# Fitting a nanobody to a charged helical surface

This site asks a binder to cover tyrosine rings and small, weakly polar side chains while accommodating the lysines, arginines and glutamates among them. Burying nonpolar surface pays, but taking water from a charge without offering it a partner is costly. The target is a formaldehyde-activating enzyme domain-containing protein from Pseudomonadota, possibly a single domain of it. All structures and binding changes here are a computational model's predictions, not observations.

Target sequence: MQMYIGEGFAGNGVNAAHINIMIGPRDGVVGQAFAASLASPSQGHCPFIVVIKPNVAAKPMTLYVNKAEIRSELHGRATWGASQAAVAKAVAEALLANLFPPEAEDDWCIITANWVNIDCDDIDEVYRNNYRACTTALHAAMAKTPKRDQLTHALTQLSNPFFTPKA

Starting nanobody: QVQLQESGGGLVQAGGSLRLSCAASGSSESIFLTGWYRQAPGKLRELVAAIDDDDYEFYADSVKGRFTISRDNAKNTVYLQMNSLKAEDTAVYYCNAYFQLKKEGKLYWGQGTQVTVSS

Here is the predicted structure of the unmutated complex.
């Protein structure tokens, strides 16, 4: 398998977390995207490698791609601070739990694409939501969920944080 | 203090079934993901199955179709129904659970329960 893809969501409102991830070998399609994204920042979007603490990166090496342009000091602290910390914790715990194959520690990489709402107002809630969302996304990616029967069930209760069809 | 207690392990003949339980205690916070892992002698611990608080099920390829994970929120317990057991399923089975606590989430592990499948 060259690429695992996962999605996770947690929380409500302006402090909710929405995380998309790609996981795979450094010498494959995920590695190519990792390298390209790290080398090519754009206005308001500066991808960075996620750390548990300065000089201690999470493993597998994880690139954080912010989907929302950074617009304020608080938004920046929520993104570069709280959301990064949450992702770092989730990835490190997953590695230590052996969610990934053993070769993944040094030979795979992860790309997370995260949306932190510009109107977020509770950095601790952003941290908690991003941790839960990332943990869920990592498991979904490695287990290749949802399955067909889960899709069928979910269609009976279609919704997202911004829209629920009327019954 | 959060504690996880596995039960239901034992000796079973190949082709048989066992049901493992993972009961959580010591916290008023919600579990948002519970997983079953196993470690066979001389091997690394590996994911078997997981279930989240929306009942989204995750399975390793090696057990898909044979094992079923479920939860009972009233008892704060997650179950692993293991059918069509094979010798290679012999391992210590551990549960873990992610809790969303007020300040930060945490991952906790149980102590493990032995499953032995005889031919």
């Amino acid at each position: 398998m060259q690429m695992y893809i996962g999605e996770g969501f947690a929380g409500n409102g302006v402090n909710a977390a929405h995380i998309n991830i790609m996981i795979g070998p450094r010498d494959g399609v995920v590695g190519q995207a990792f390298a390209a994204s790290l080398a090519s920042p754009s206005q308001g979007h500066c991808p960075f490698i996620v750390v548990i603490k300065p000089n201690v990166a999470a493993k597998p090496m994880t690139l954080y791609v912010n989907k929302a342009e950074i617009r304020s000091e608080l938004h920046g602290r929520a993104t570069w601070g709280a959301s990064q910390a949450a992702v770092a914790k989730a990835v490190a715990e997953a590695l230590l739990a052996n969610l990934f194959p053993p070769e993944a520690e040094d030979d795979w990489c992860i790309i997370t694409a995260n949306w932190v709402n510009i109107d977020c107002d509770d950095i601790d809630e952003v941290y908690r939501n991003n941790y839960r969302a990332c943990t869920t996304a990592l498991h979904a990616a490695m287990a290749k969920t949802p399955k067909r029967d889960q899709l069928t069930h979910a269609l009976t209760q279609l919704s997202n944080p911004f829209f629920t069809p009327k019954a | 203090q959060v504690q996880l207690q596995e039960s239901g392990g034992g000796l079973v003949q190949a082709g048989g079934s066992l049901r493992l339980s993972c009961a959580a205690s010591g916290s008023s916070e919600s579990i948002f993901l519970t997983g079953w892992y196993r470690q066979a002698p001389g091997k690394l611990r590996e994911l078997v199955a997981a279930i989240d608080d929306d009942d989204y099920e995750f399975y390793a390829d090696s057990v898909k179709g044979r094992f079923t994970i479920s939860r009972d929120n009233a008892k704060n317990t997650v179950y692993l129904q293991m059918n069509s057991l094979k010798a290679e399923d012999t391992a210590v089975y551990y549960c873990n659970a992610y809790f969303q606590l007020k300040k930060e989430g945490k991952l906790y592990w149980g102590q493990g329960t032995q499953v032995t499948v005889s031919s």

Numbering runs sequentially along each chain, without an antibody scheme. Each round makes substitutions in the reference, the best nanobody so far.

## Round 1: F32H+L101T+G105P

The binder's Phe32, in CDR1, lies against the target's Tyr131, Arg132 and Thr135. In CDR3, Leu101 grazes target Arg128, and the Gly105 backbone hydrogen-bonds to target Lys89.

Predicted binding is greatly reduced, and no reliable pose emerges. A more polar ring could weaken the packing, or proline could distort the loop, but the effects cannot be separated.

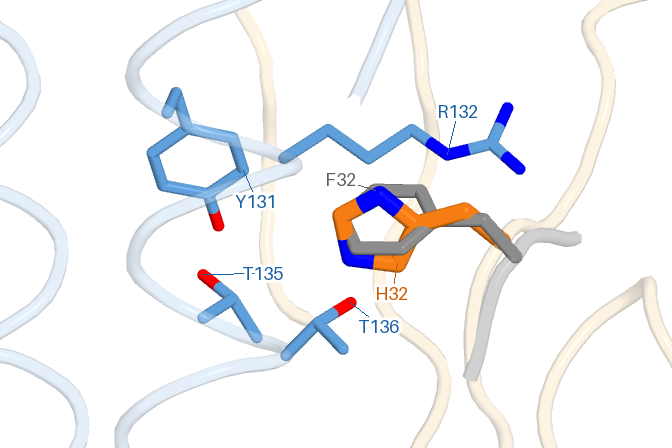
F32H beside target Tyr131, Arg132 and Thr135, with the old side chain gray, the new one orange and target residues blue. Each close-up shows one of several predicted models, with close polar atoms joined by dashes; the description keeps to bonds found in a majority of the models.

## Round 2: Y56R

Tyr56, in CDR2, rests on the target's Thr145 and Gln150. With arginine there, predicted binding is improved, and this variant becomes the reference.

Arg56 forms a salt bridge with target Glu7. That pairing probably outweighs the loss of the tyrosine's packing, of binder Glu57's backbone hydrogen bond to target Gln150, and of binder Lys64's contact with target Lys147.

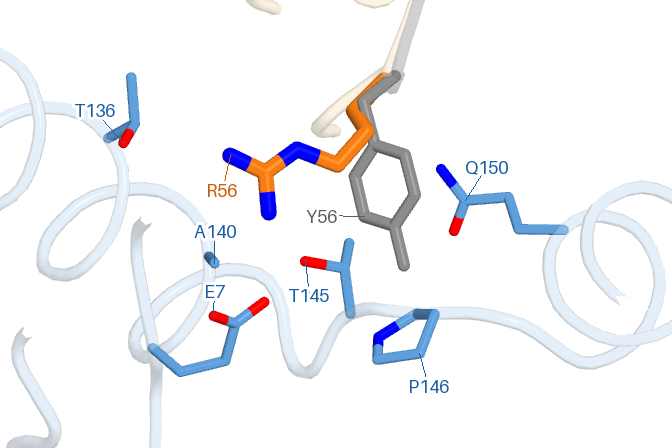
Y56R with target Glu7, Thr145 and Gln150.

## Round 3: Y98F

The binder's Tyr98, in CDR3, packs against target Tyr131, Thr135 and His139. Removing its hydroxyl leaves predicted binding essentially unchanged, so the reference stands.

Phe98 keeps the Thr135 and His139 contacts but leaves Tyr131. Elsewhere, gains such as a salt bridge from binder Asp61 to target Lys144 accompany lost CDR3 backbone hydrogen bonds. The hydroxyl appears dispensable.

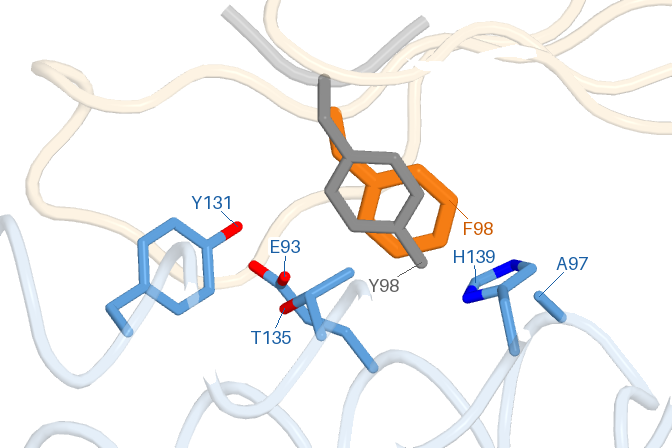
Y98F with target Tyr131, Thr135 and His139.

## Round 4: F32S+G105S

Serines replace Phe32, which covers target Tyr131, Arg132 and Thr135, and Gly105, whose backbone bonds to target Lys89. Predicted binding is sharply reduced.

The model cannot place this variant with confidence. Serine is too small to cover what the phenyl ring did, a plausible cause, though the change at 105 may contribute.

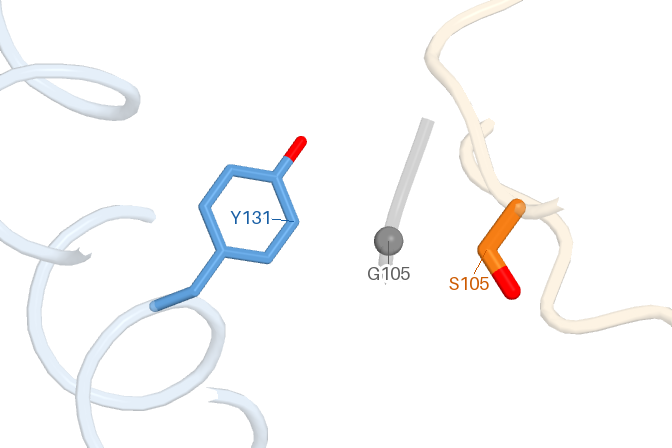
G105S near target Tyr131, with the variant laid onto the reference pose.

## Round 5: D52K

Asp52, in CDR2, only brushes the target's Thr136. Reversing its charge leaves predicted binding greatly reduced.

The nanobody adopts a different pose, with Lys52 against target Asn98 and Leu99. A long cation may be unwelcome in the original pose, where neighboring binder Asp53 pairs with target Arg132. A lightly contacting position can still restrict what fits.

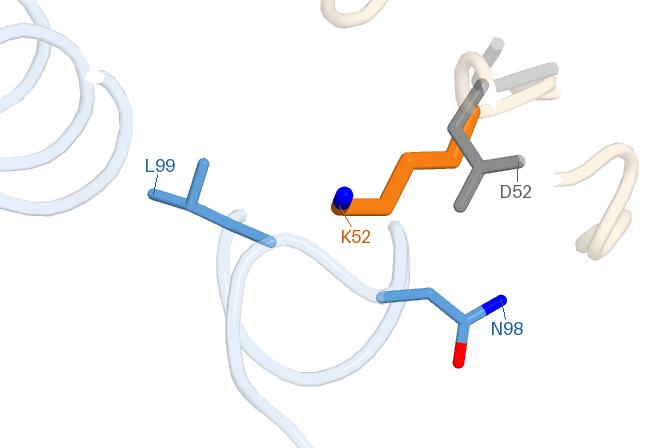
D52K with target Asn98 and Leu99, the old binder laid onto the new pose.

## Round 6: D52N+K102G+E104D

Asp52 skims target Thr136, while in CDR3 the Lys102 backbone hydrogen-bonds to target Arg128 and Glu104 leans on target Tyr127. Together, the substitutions give much reduced predicted binding.

There is no dependable pose to inspect. Glycine might loosen CDR3, but that is conjecture.

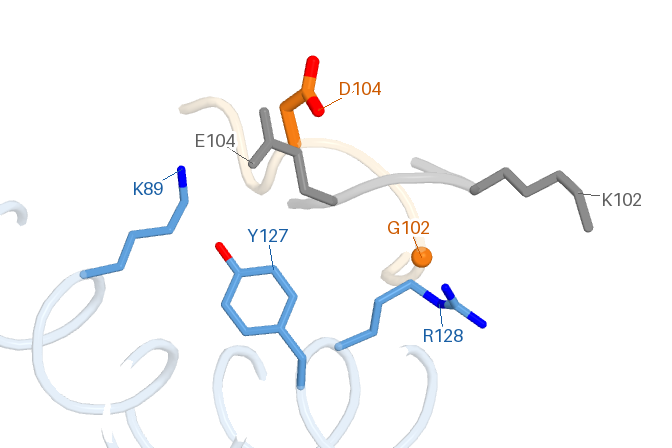
E104D and K102G near target Lys89, Tyr127 and Arg128, with the variant laid onto the reference pose.

## Round 7: E104D+G105Y

Glu104 packs on the target's Tyr127, and Gly105 offers only its backbone to target Lys89. Predicted binding is improved, and both substitutions enter the reference.

Asp104 forms a salt bridge with Lys89 and both packs against and hydrogen-bonds to Tyr127. Tyr105 keeps the backbone bond and lays its ring against target Arg128, Tyr131 and Arg132, a good chemical match since aromatic rings associate well with arginines and with each other. Either residue could drive the gain, which comes despite binder Tyr98, Gln100 and Leu107 each giving up some packing.

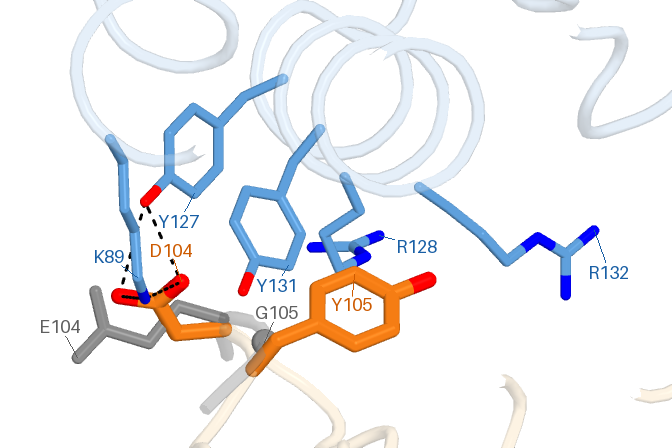
G105Y and E104D with target Lys89, Tyr127, Arg128, Tyr131 and Arg132.

## Round 8: F32V+Y98M+L101Q

The binder's Phe32 and Tyr98 pack on the target helix bearing Tyr131 and Thr135, whereas Leu101 has no steady contact. The result is heavily reduced predicted binding, with no trustworthy pose.

Valine and methionine are still hydrophobic, so the size and flatness of the lost rings may matter, although no single substitution can be blamed.

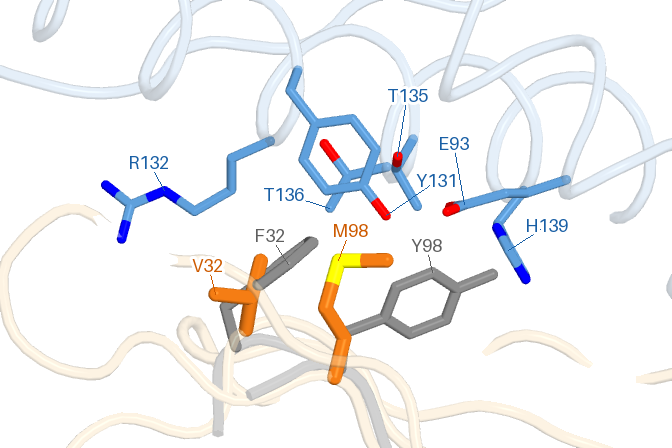
Y98M and F32V near target Tyr131, Arg132, Thr135 and His139, with the variant laid onto the reference pose.

## Round 9: D104M

Asp104 engages the target's Lys89 and Tyr127. With methionine in its place, predicted binding is reduced.

Met104 finds no lasting contact, and binder Tyr98's return to target His139 does not compensate. This lone substitution suggests that the carboxylate matters, since methionine can neither pair with lysine nor accept a strong hydrogen bond.

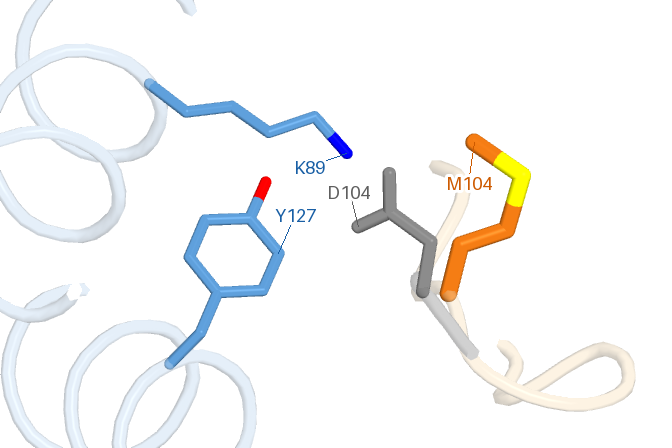
D104M with target Lys89 and Tyr127.

## Round 10: L33M+Q100E+K103L

Leu33, in CDR1, packs on target His139. In CDR3, Gln100 now lacks a steady partner, and Lys103 grazes target Asp124, Tyr127 and Arg128. The combination shows improved predicted binding and becomes the reference.

Met33 reaches target Thr135 as well as His139, Glu100 forms a salt bridge with target Arg132, and Leu103 remains peripheral. Broader packing and a less positive loop facing the target's arginines are both plausible reasons, but neither is isolated.

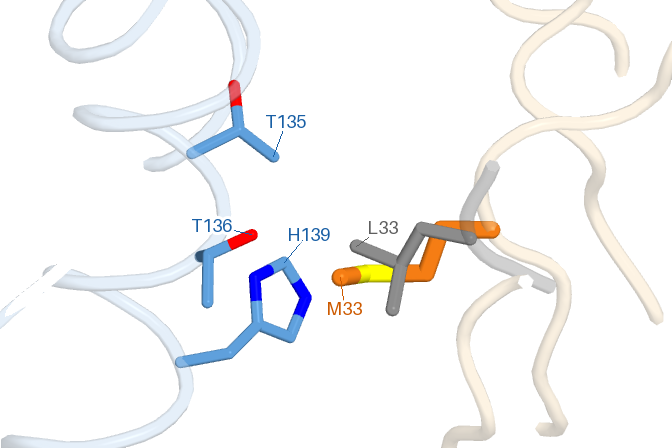
L33M with target Thr135, Thr136 and His139.

## Round 11: Y98R+Y105K

Binder Tyr98 rests on target Tyr131 and Thr135, while Tyr105 covers target Arg128, Tyr131 and Arg132 and bonds to Lys89 through its backbone. Predicted binding is reduced by a wide margin.

Arg98 gains a salt bridge to target Glu93, but Lys105 holds no steady contact, and binder Asp104 loses both Lys89 and Tyr127. Trading rings for cations beside a basic patch probably costs far more than the new ion pair returns.

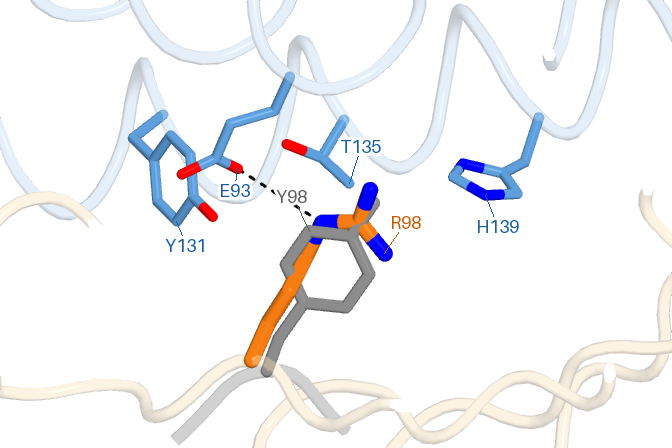
Y98R with target Glu93, Tyr131, Thr135 and His139.

## Round 12: T34M+D52N+D55L

Thr34 in CDR1 and Asp55 in CDR2 have no stable target contact, and Asp52 just reaches target Thr136. Predicted binding is about the same, and the reference is kept.

The new residues are similarly uninvolved, while binder Glu100 switches from target Arg132 to Arg128. Position 52 apparently can do without its charge, making D52N a less likely explanation for round 6.

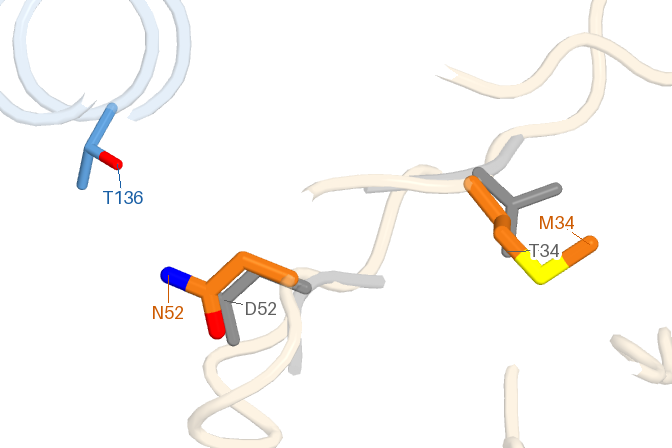
D52N and T34M with target Thr136.

## Round 13: D52N+F99I+K106E

Asp52 lightly touches target Thr136, and neither Phe99 nor Lys106 in CDR3 contacts the target steadily. Predicted binding is drastically reduced, and the pose is uncertain.

The contacts do not explain this. Since Asn52 was tolerated in round 12, suspicion falls on the CDR3 substitutions, which might alter the loop's shape.

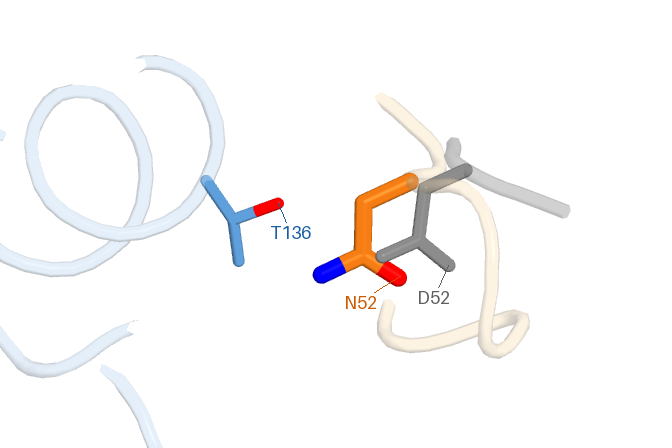
D52N near target Thr136, with the variant laid onto the reference pose.

## Round 14: M33V+A50S+D52F

Met33 packs on the target's Thr135 and His139, while in CDR2 Ala50 grazes His139 and Asp52 grazes target Thr136. This set leaves predicted binding strongly reduced.

Ser50 hydrogen-bonds to His139 and Phe52 packs on Thr135, Thr136 and His139, but Val33 hardly reaches the helix. Binder Tyr98 loses its packing and Glu100 its salt bridge. The bulky newcomer may displace better interactions, or the shorter valine may leave a gap.

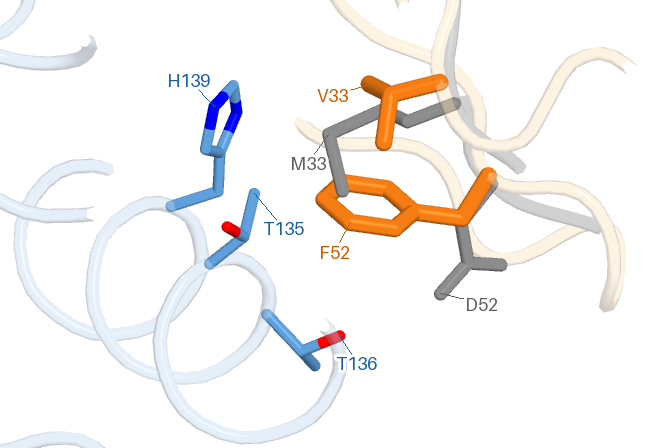
D52F and M33V with target Thr135, Thr136 and His139.

## Round 15: F32D+L103D+Y105V

Phe32 lies on target Arg132 and Thr135, Leu103 brushes target Tyr127 and Arg128, and Tyr105 spans target Arg128, Tyr131 and Arg132. Predicted binding is severely reduced, with no convincing pose.

Aspartates might seem suited to these arginines, but added negative charge apparently cannot make up for the lost rings.

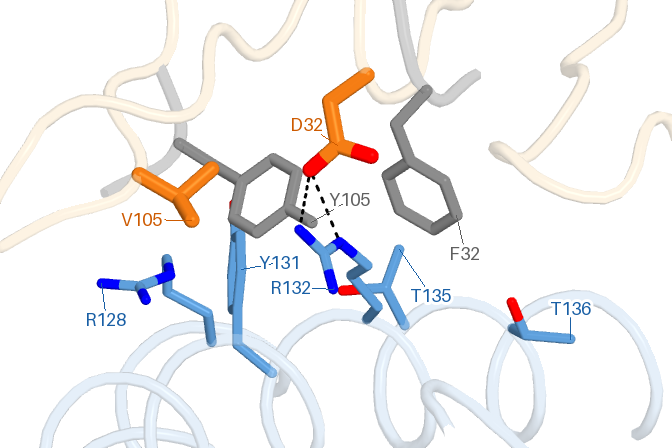
Y105V and F32D near target Arg128, Tyr131, Arg132 and Thr135, with the variant laid onto the reference pose.

## Round 16: T34M+L101R

Neither Thr34 nor Leu101 has a steady target contact. Predicted binding is effectively unchanged, so neither substitution is kept.

Met34 and Arg101 also stay clear of the target, which probably explains the tolerance. Binder Glu100 loses its bridge to target Arg132, suggesting that this pair is not essential.

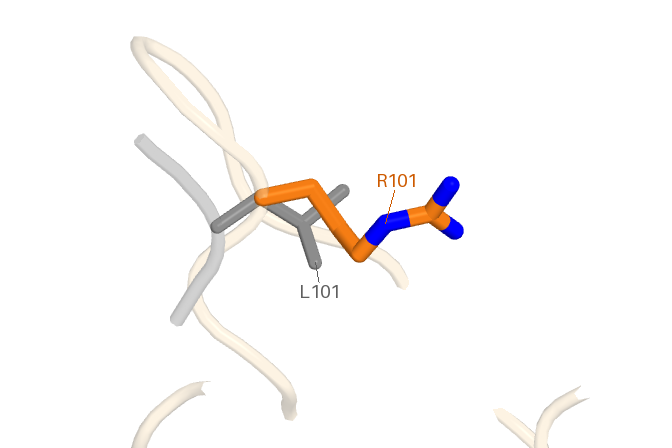
L101R, with no target residue close enough to be drawn.

## What this target wants from a binder

The best design comes from round 10 and carries L33M+Y56R+Q100E+K103L+E104D+G105Y. Its predicted binding is greatly improved over the start, and its interface is modelled with confidence.

Final nanobody: QVQLQESGGGLVQAGGSLRLSCAASGSSESIFMTGWYRQAPGKLRELVAAIDDDDREFYADSVKGRFTISRDNAKNTVYLQMNSLKAEDTAVYYCNAYFELKLDYKLYWGQGTQVTVSS

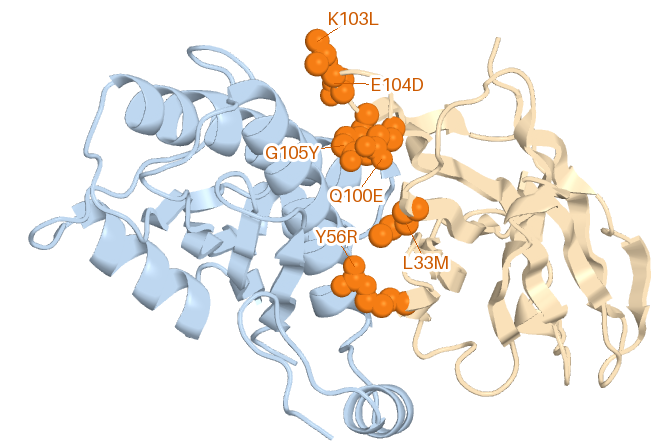
The final complex, with the target pale blue, the binder pale orange and side chains that differ from the start as orange spheres.

The predictions favor aromatic rings at binder positions 32, 98 and 105, covering the target helix from Arg128 to Thr135, with methionine at 33 reaching His139. Either tyrosine or phenylalanine serves at 98. Every variant that removes one of these rings fares far worse, though always alongside other substitutions.

Around the rings they favor carboxylates, most clearly Asp104 at target Lys89 and Tyr127, with Asp53 and less certainly Glu100 at target Arg132. Arginine is favored over tyrosine at 56, although its bridge to target Glu7 is not evident in the final model.

Other binder contacts are never varied: Phe58 against the target's His139 to Thr145 stretch, and framework Tyr37 and Trp109 on target Ala97, Leu44 on Pro102, Arg45 on Asn98 and Asp61 on Lys144. Binder Lys64 remains near the like-charged target Lys147.

The predictions argue against lysine and perhaps other large residues at 52, a nonpolar residue at 104, and trading aromatic packing for charge. They also counsel care with CDR3 residues that make no contact, since these may shape the loop that does.